The binder covered a largely hydrophobic surface of electron transfer flavoprotein subunit alpha from Pseudomonadota, where an exposed β-strand runs beside a helix.

Target sequence: MSNTQKTILVIAQHNKPEALRMATGLTLLDDEVRVAVLGELGDDQDTLMQMEALEFAEAPVESIAAETDEGMGRLADAIIGADAVYVI

Starting minibinder: GRKRINIPVFIVLPDGTVIAAGAVVEFDDDGAKVRAEIDPEKAGEREFVVDEDDEELSEEEKAAVARVLLRWLARR

The binder's first strand paired with the target's through backbone hydrogen bonds to V85 and V87, while its helix lay against target M72, L75, A76, I79 and I80. All structures and outcomes here were computed, and none was measured.

## Trial 1: A63I

A63, in the binder's helix, only grazed target A76. With A63I, recognition of the target was predicted to improve, and the variant became the current lead. The isoleucine packed on target M72, and binder L69 gained contact with target V87. The larger hydrophobic side chain probably reached surface that alanine had left uncovered.

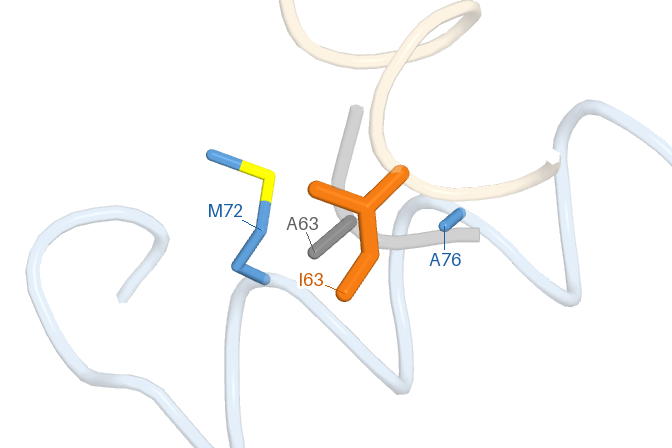
A63I beside target M72 and A76, with the old side chain gray, the new one orange and target residues blue. Each close-up shows one of several predicted models, with close polar atoms joined by dashes; the text goes by what most predictions agree on, which may be fewer bonds.

## Trial 2: V9Y

V9, in the binder's pairing strand, lightly brushed target V85. V9Y was predicted to be severely detrimental to binding. The variant could not be placed on the target with confidence, so its contacts are unknown; perhaps the ring was too bulky for this spot.

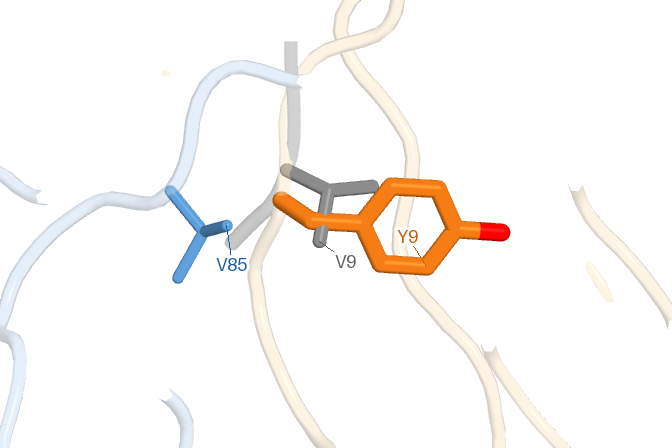
V9Y with target V85.

## Trial 3: E52D

Binder E52 sat in a loop with no persistent target contact. Carrying E52D, the binder formed a stronger predicted interaction than the current lead, and the mutation was kept. The aspartate made no lasting contact either, so the interface offered no explanation.

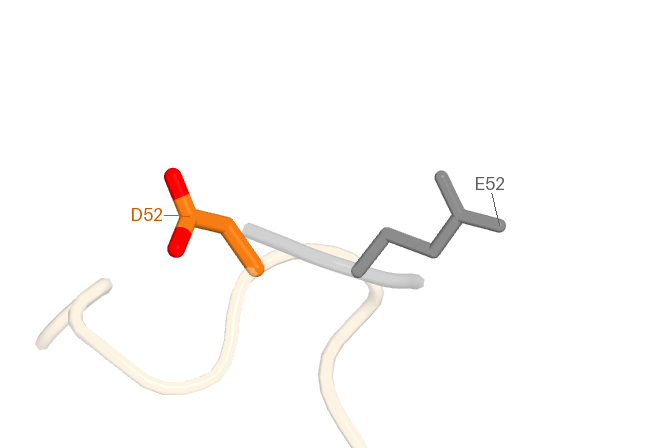
E52D, with no target residue near enough to draw.

## Trial 4: F10V

Binder F10 hydrogen-bonded through its backbone to target V85 and V87 and packed on Y86. The F10V variant gained predicted affinity and became the current lead. Valine preserved those interactions, and binder I11 now packed on target V87. The ring was apparently dispensable, and a β-branched residue may have suited the strand better.

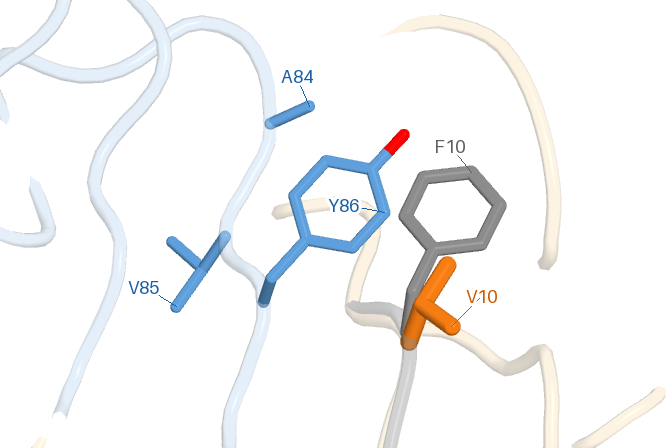
F10V with target A84, V85 and Y86.

## Trial 5: K33N and V50A

Neither K33, in a binder loop, nor V50, in its fourth strand, had a steady hold on the target. With K33N and V50A together, predicted binding went up, and both were carried forward. The new residues also stayed off the interface, but binder P8 gained packing on target D83 and A84. The effect was presumably indirect and could not be assigned to either mutation.

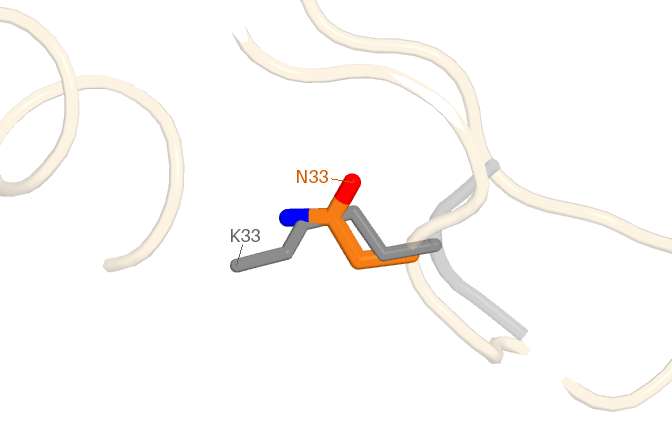
K33N, with no target residue within drawing range.

## Trial 6: I7L

I7, in the binder's first strand, packed on target I79. Against the current lead, the I7L variant lost heavily on predicted affinity. Leucine touched target V85 instead, while binder P8 lost target D83 and binder I11 lost target V87. Isoleucine's particular shape seemed to matter for seating the strand.

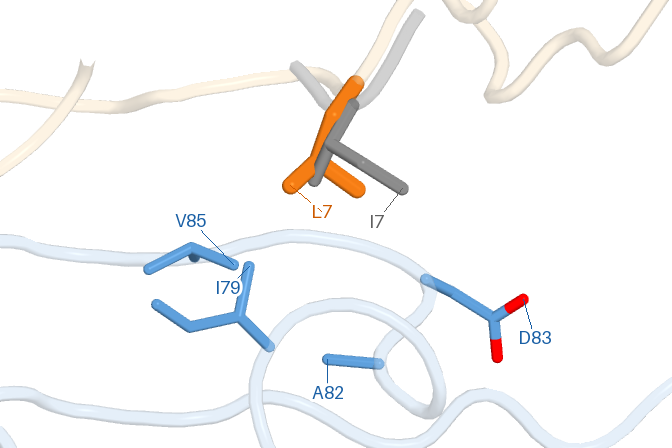
I7L among target I79, A82, D83 and V85.

## Trial 7: K62R

K62, in the binder's helix, formed a salt bridge with target D77 and packed on I80. With K62R, recognition was predicted to continue essentially unaltered, and the current lead stayed. Arginine did both jobs, although binder L57 slipped off target I80. Either long, positive side chain appeared to serve.

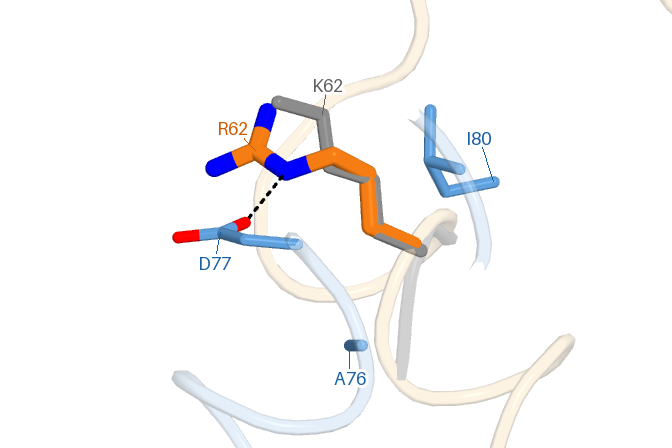
K62R with target A76, D77 and I80.

## Trial 8: L73A

Binder L73, late in the helix, rested on target V87. L73A was predicted to be detrimental to binding and was dropped. Alanine still touched V87, and binder L69 picked up target I79, but binder L70 lost target M72 and binder P8 lost target D83 and A84. Removing hydrophobic bulk may have let the binder settle less favorably.

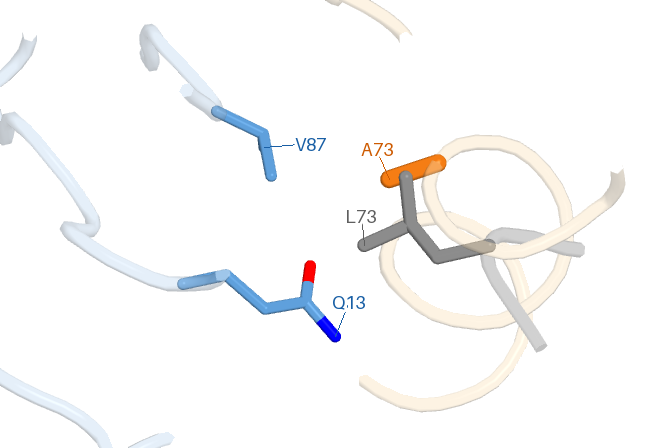
L73A with target Q13 and V87.

## Trial 9: W72L

W72, in the binder's helix, had no regular contact with the target. Carrying W72L, the binder formed a far weaker predicted interaction than the current lead. Leucine made no steady contact either, yet the interface shifted. The helix gained contacts with target L38, D69 and G73, while binder I11, P14 and R46 lost their packing on target V87, H14 and D83, respectively. The tryptophan may have supported the binder's own fold.

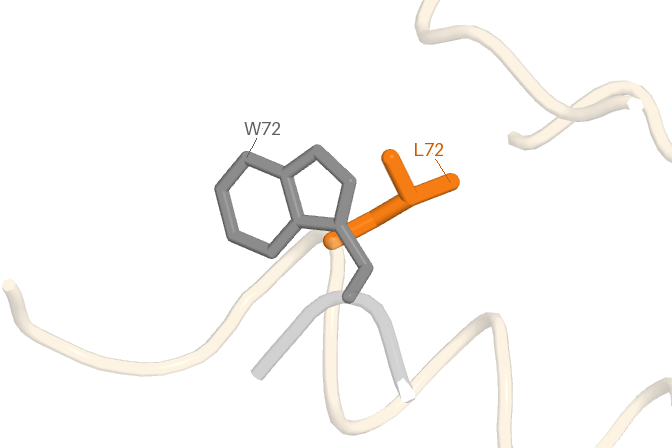
W72L, with no target residue close enough to show.

## Trial 10: G1S

G1, at the binder's N-terminus, did not engage the target. The G1S variant roughly kept its predicted affinity and was not adopted. Serine also stayed clear, as might be expected at a loose chain end, and binder P8's loss of target A84 had little apparent cost.

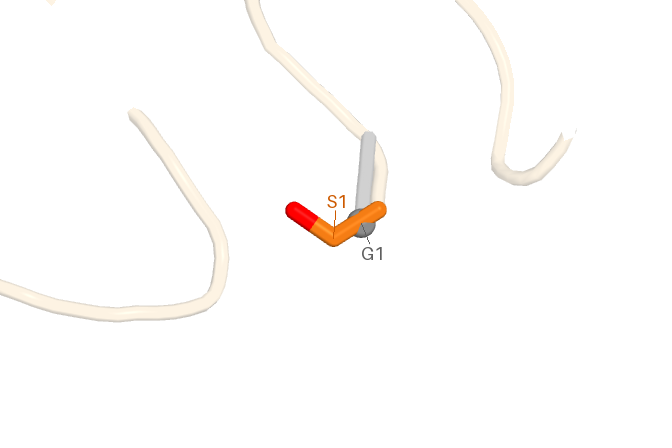
G1S, with no target residue nearby to draw.

## Trial 11: I5L

I5, early in the binder's first strand, made only glancing contact with target I80. With I5L, predicted binding went down sharply. Leucine grazed I80 in the same way, so the contacts did not explain the drop. Strand preference or internal packing may have been responsible.

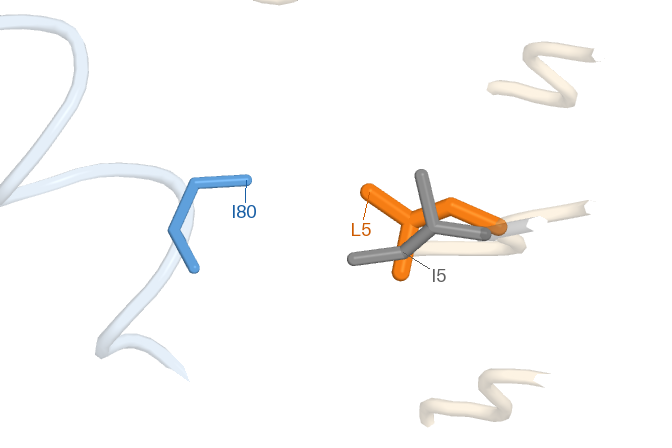
I5L with target I80.

## Trial 12: R46P and L73A

Binder loop residue R46 hydrogen-bonded to the backbone of target I80 and A82 and packed on D83, while binder L73 lay on target V87. Against the current lead, the variant with R46P and L73A lost badly on predicted affinity. Both new residues kept their packing partners, but the hydrogen bonds disappeared, as did contacts from binder P8 to target D83 and binder P14 to target H14. New packing by binder I63 and L69 did not compensate. Since L73A alone had cost less, proline probably added to the damage.

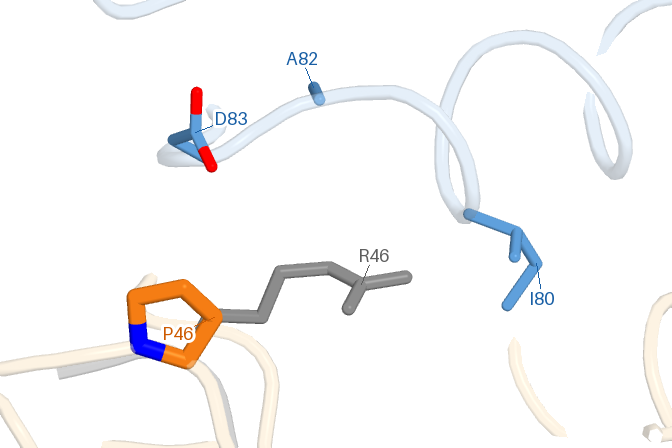
R46P with target I80, A82 and D83.

## Trial 13: L13S

L13, at the end of the binder's first strand, just reached target H14. With L13S, recognition was predicted to deteriorate greatly. Serine had no stable target contact. So faint a contact seemed too little to explain the loss, and the leucine may have been needed within the binder.

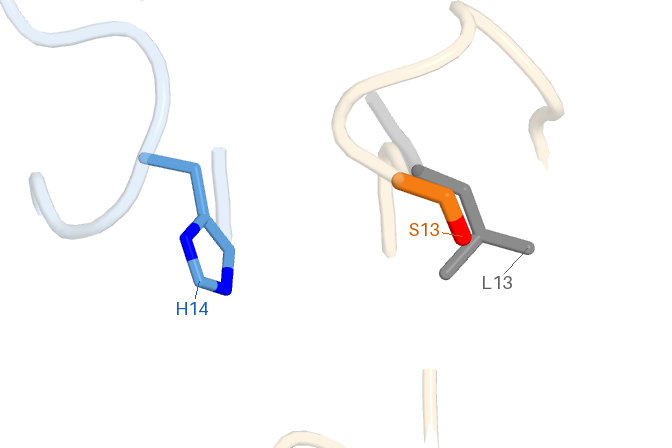
L13S with target H14.

## Trial 14: R46Y

Binder R46 packed on target D83 and bonded to the backbone of I80 and A82, where the target's helix ends. R46Y was predicted to be detrimental to binding. Tyrosine kept the packing but, like proline, lost the hydrogen bonds. Arginine's positive, hydrogen-donating tip probably suited the carbonyls exposed there.

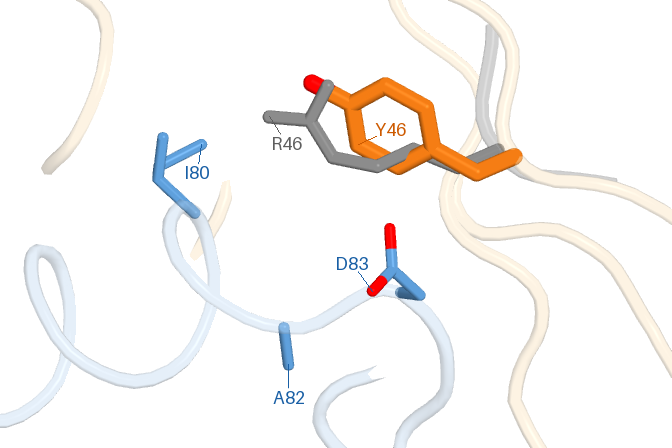
R46Y with target I80, A82 and D83.

## Trial 15: I7M and P8A

Binder I7 packed on target I79, while binder P8 packed on target D83 and A84 and paired with the V85 backbone. Carrying I7M and P8A, the binder formed a much weaker predicted interaction than the current lead. Methionine still reached I79 and alanine kept the backbone bond, but the proline's packing was gone. Binder I11 and P14 also lost target V87 and H14. The strand probably sat less well, though the two mutations' effects could not be separated.

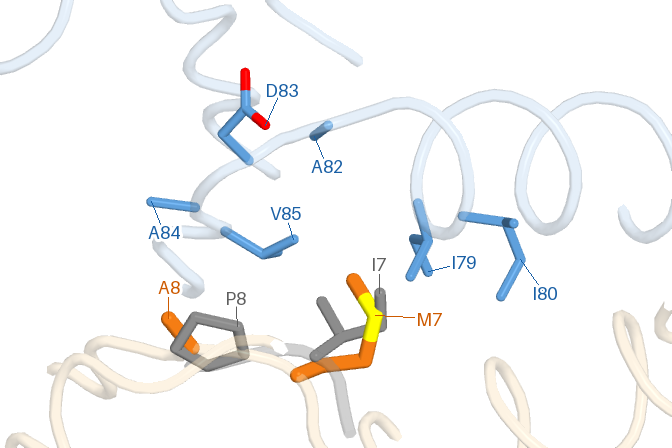
I7M and P8A with target I79, I80, A82, D83, A84 and V85.

## Trial 16: V65E

V65, in the binder's helix, packed on target I80. The V65E variant lost a great deal of predicted affinity. No reliable bound arrangement emerged, plausibly because a carboxylate is costly to bury against a hydrophobic patch.

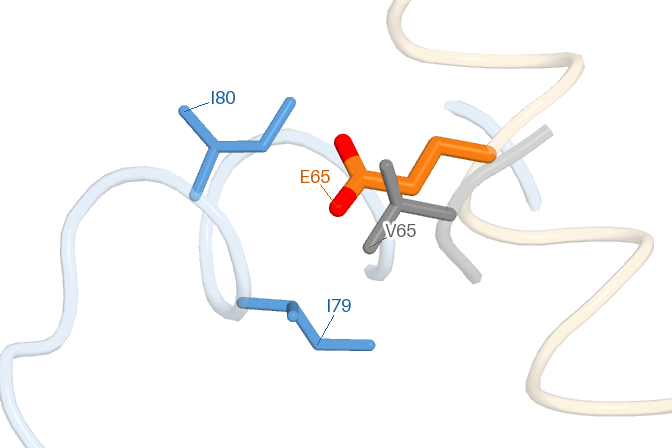
V65E with target I79 and I80.

## Trial 17: E59R

E59, early in the binder's helix, lay near the like-charged target D77. With E59R, predicted binding stayed about where it was, and the current lead was retained. Arginine formed a salt bridge and a backbone hydrogen bond with target D69, and binder I63 reached target G73, but binder P8 lost target D83 and A84. These changes may have cancelled, or an exposed ion pair may have been worth little.

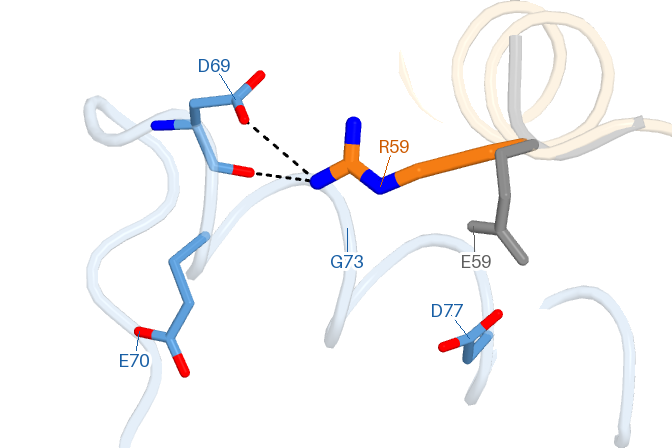
E59R with target D69, E70, G73 and D77.

## Trial 18: K62R and V68I

Binder K62 engaged target D77 and I80, whereas V68, in the same binder helix, had no consistent target contact. Against the current lead, the variant with K62R and V68I lost by a wide margin on predicted affinity. Arginine kept both interactions and isoleucine stayed off the target, but binder P8 lost target D83 and A84, and binder L57 lost target I80. Because K62R alone had been neutral, suspicion fell on V68I or the combination, perhaps through crowding within the binder.

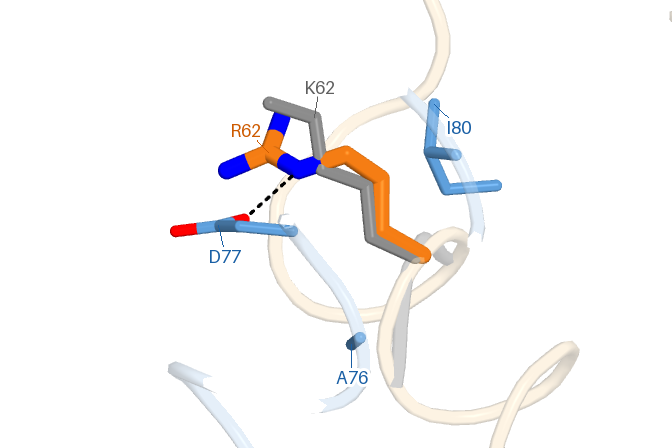
K62R with target A76, D77 and I80.

## What this target wants

The best design was the one from trial 5, carrying F10V, K33N, V50A, E52D and A63I. It had a confidently modelled interface and was predicted to bind far better than the starting design.

Final sequence: GRKRINIPVVIVLPDGTVIAAGAVVEFDDDGANVRAEIDPEKAGEREFVADDDDEELSEEEKIAVARVLLRWLARR

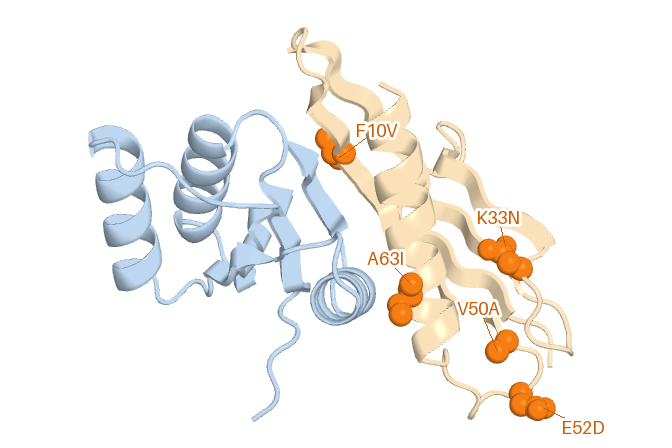
The final complex, with the target pale blue, the binder pale orange and side chains that differ from the start as orange spheres.

The predictions favored a binder strand paired with target V85 and V87 through positions 8, 10 and 12, with isoleucine at 7, proline retained at 8 and valine at 10. They also favored a hydrophobic helix face: I63 and L70 on target M72, V65 on I80, A66 on A76, and L69 and L73 on V87. At the rim, they favored arginine at binder position 46 for the backbone of target I80 and A82, and accepted lysine or arginine at 62 opposite target D77.

They argued against a bulky ring at binder position 9, an acid at 65, alanine at 73 and swapping isoleucine for leucine at 5 or 7. Binder L13, W72 and probably V68 were also best left alone, despite having little or no contact with the target.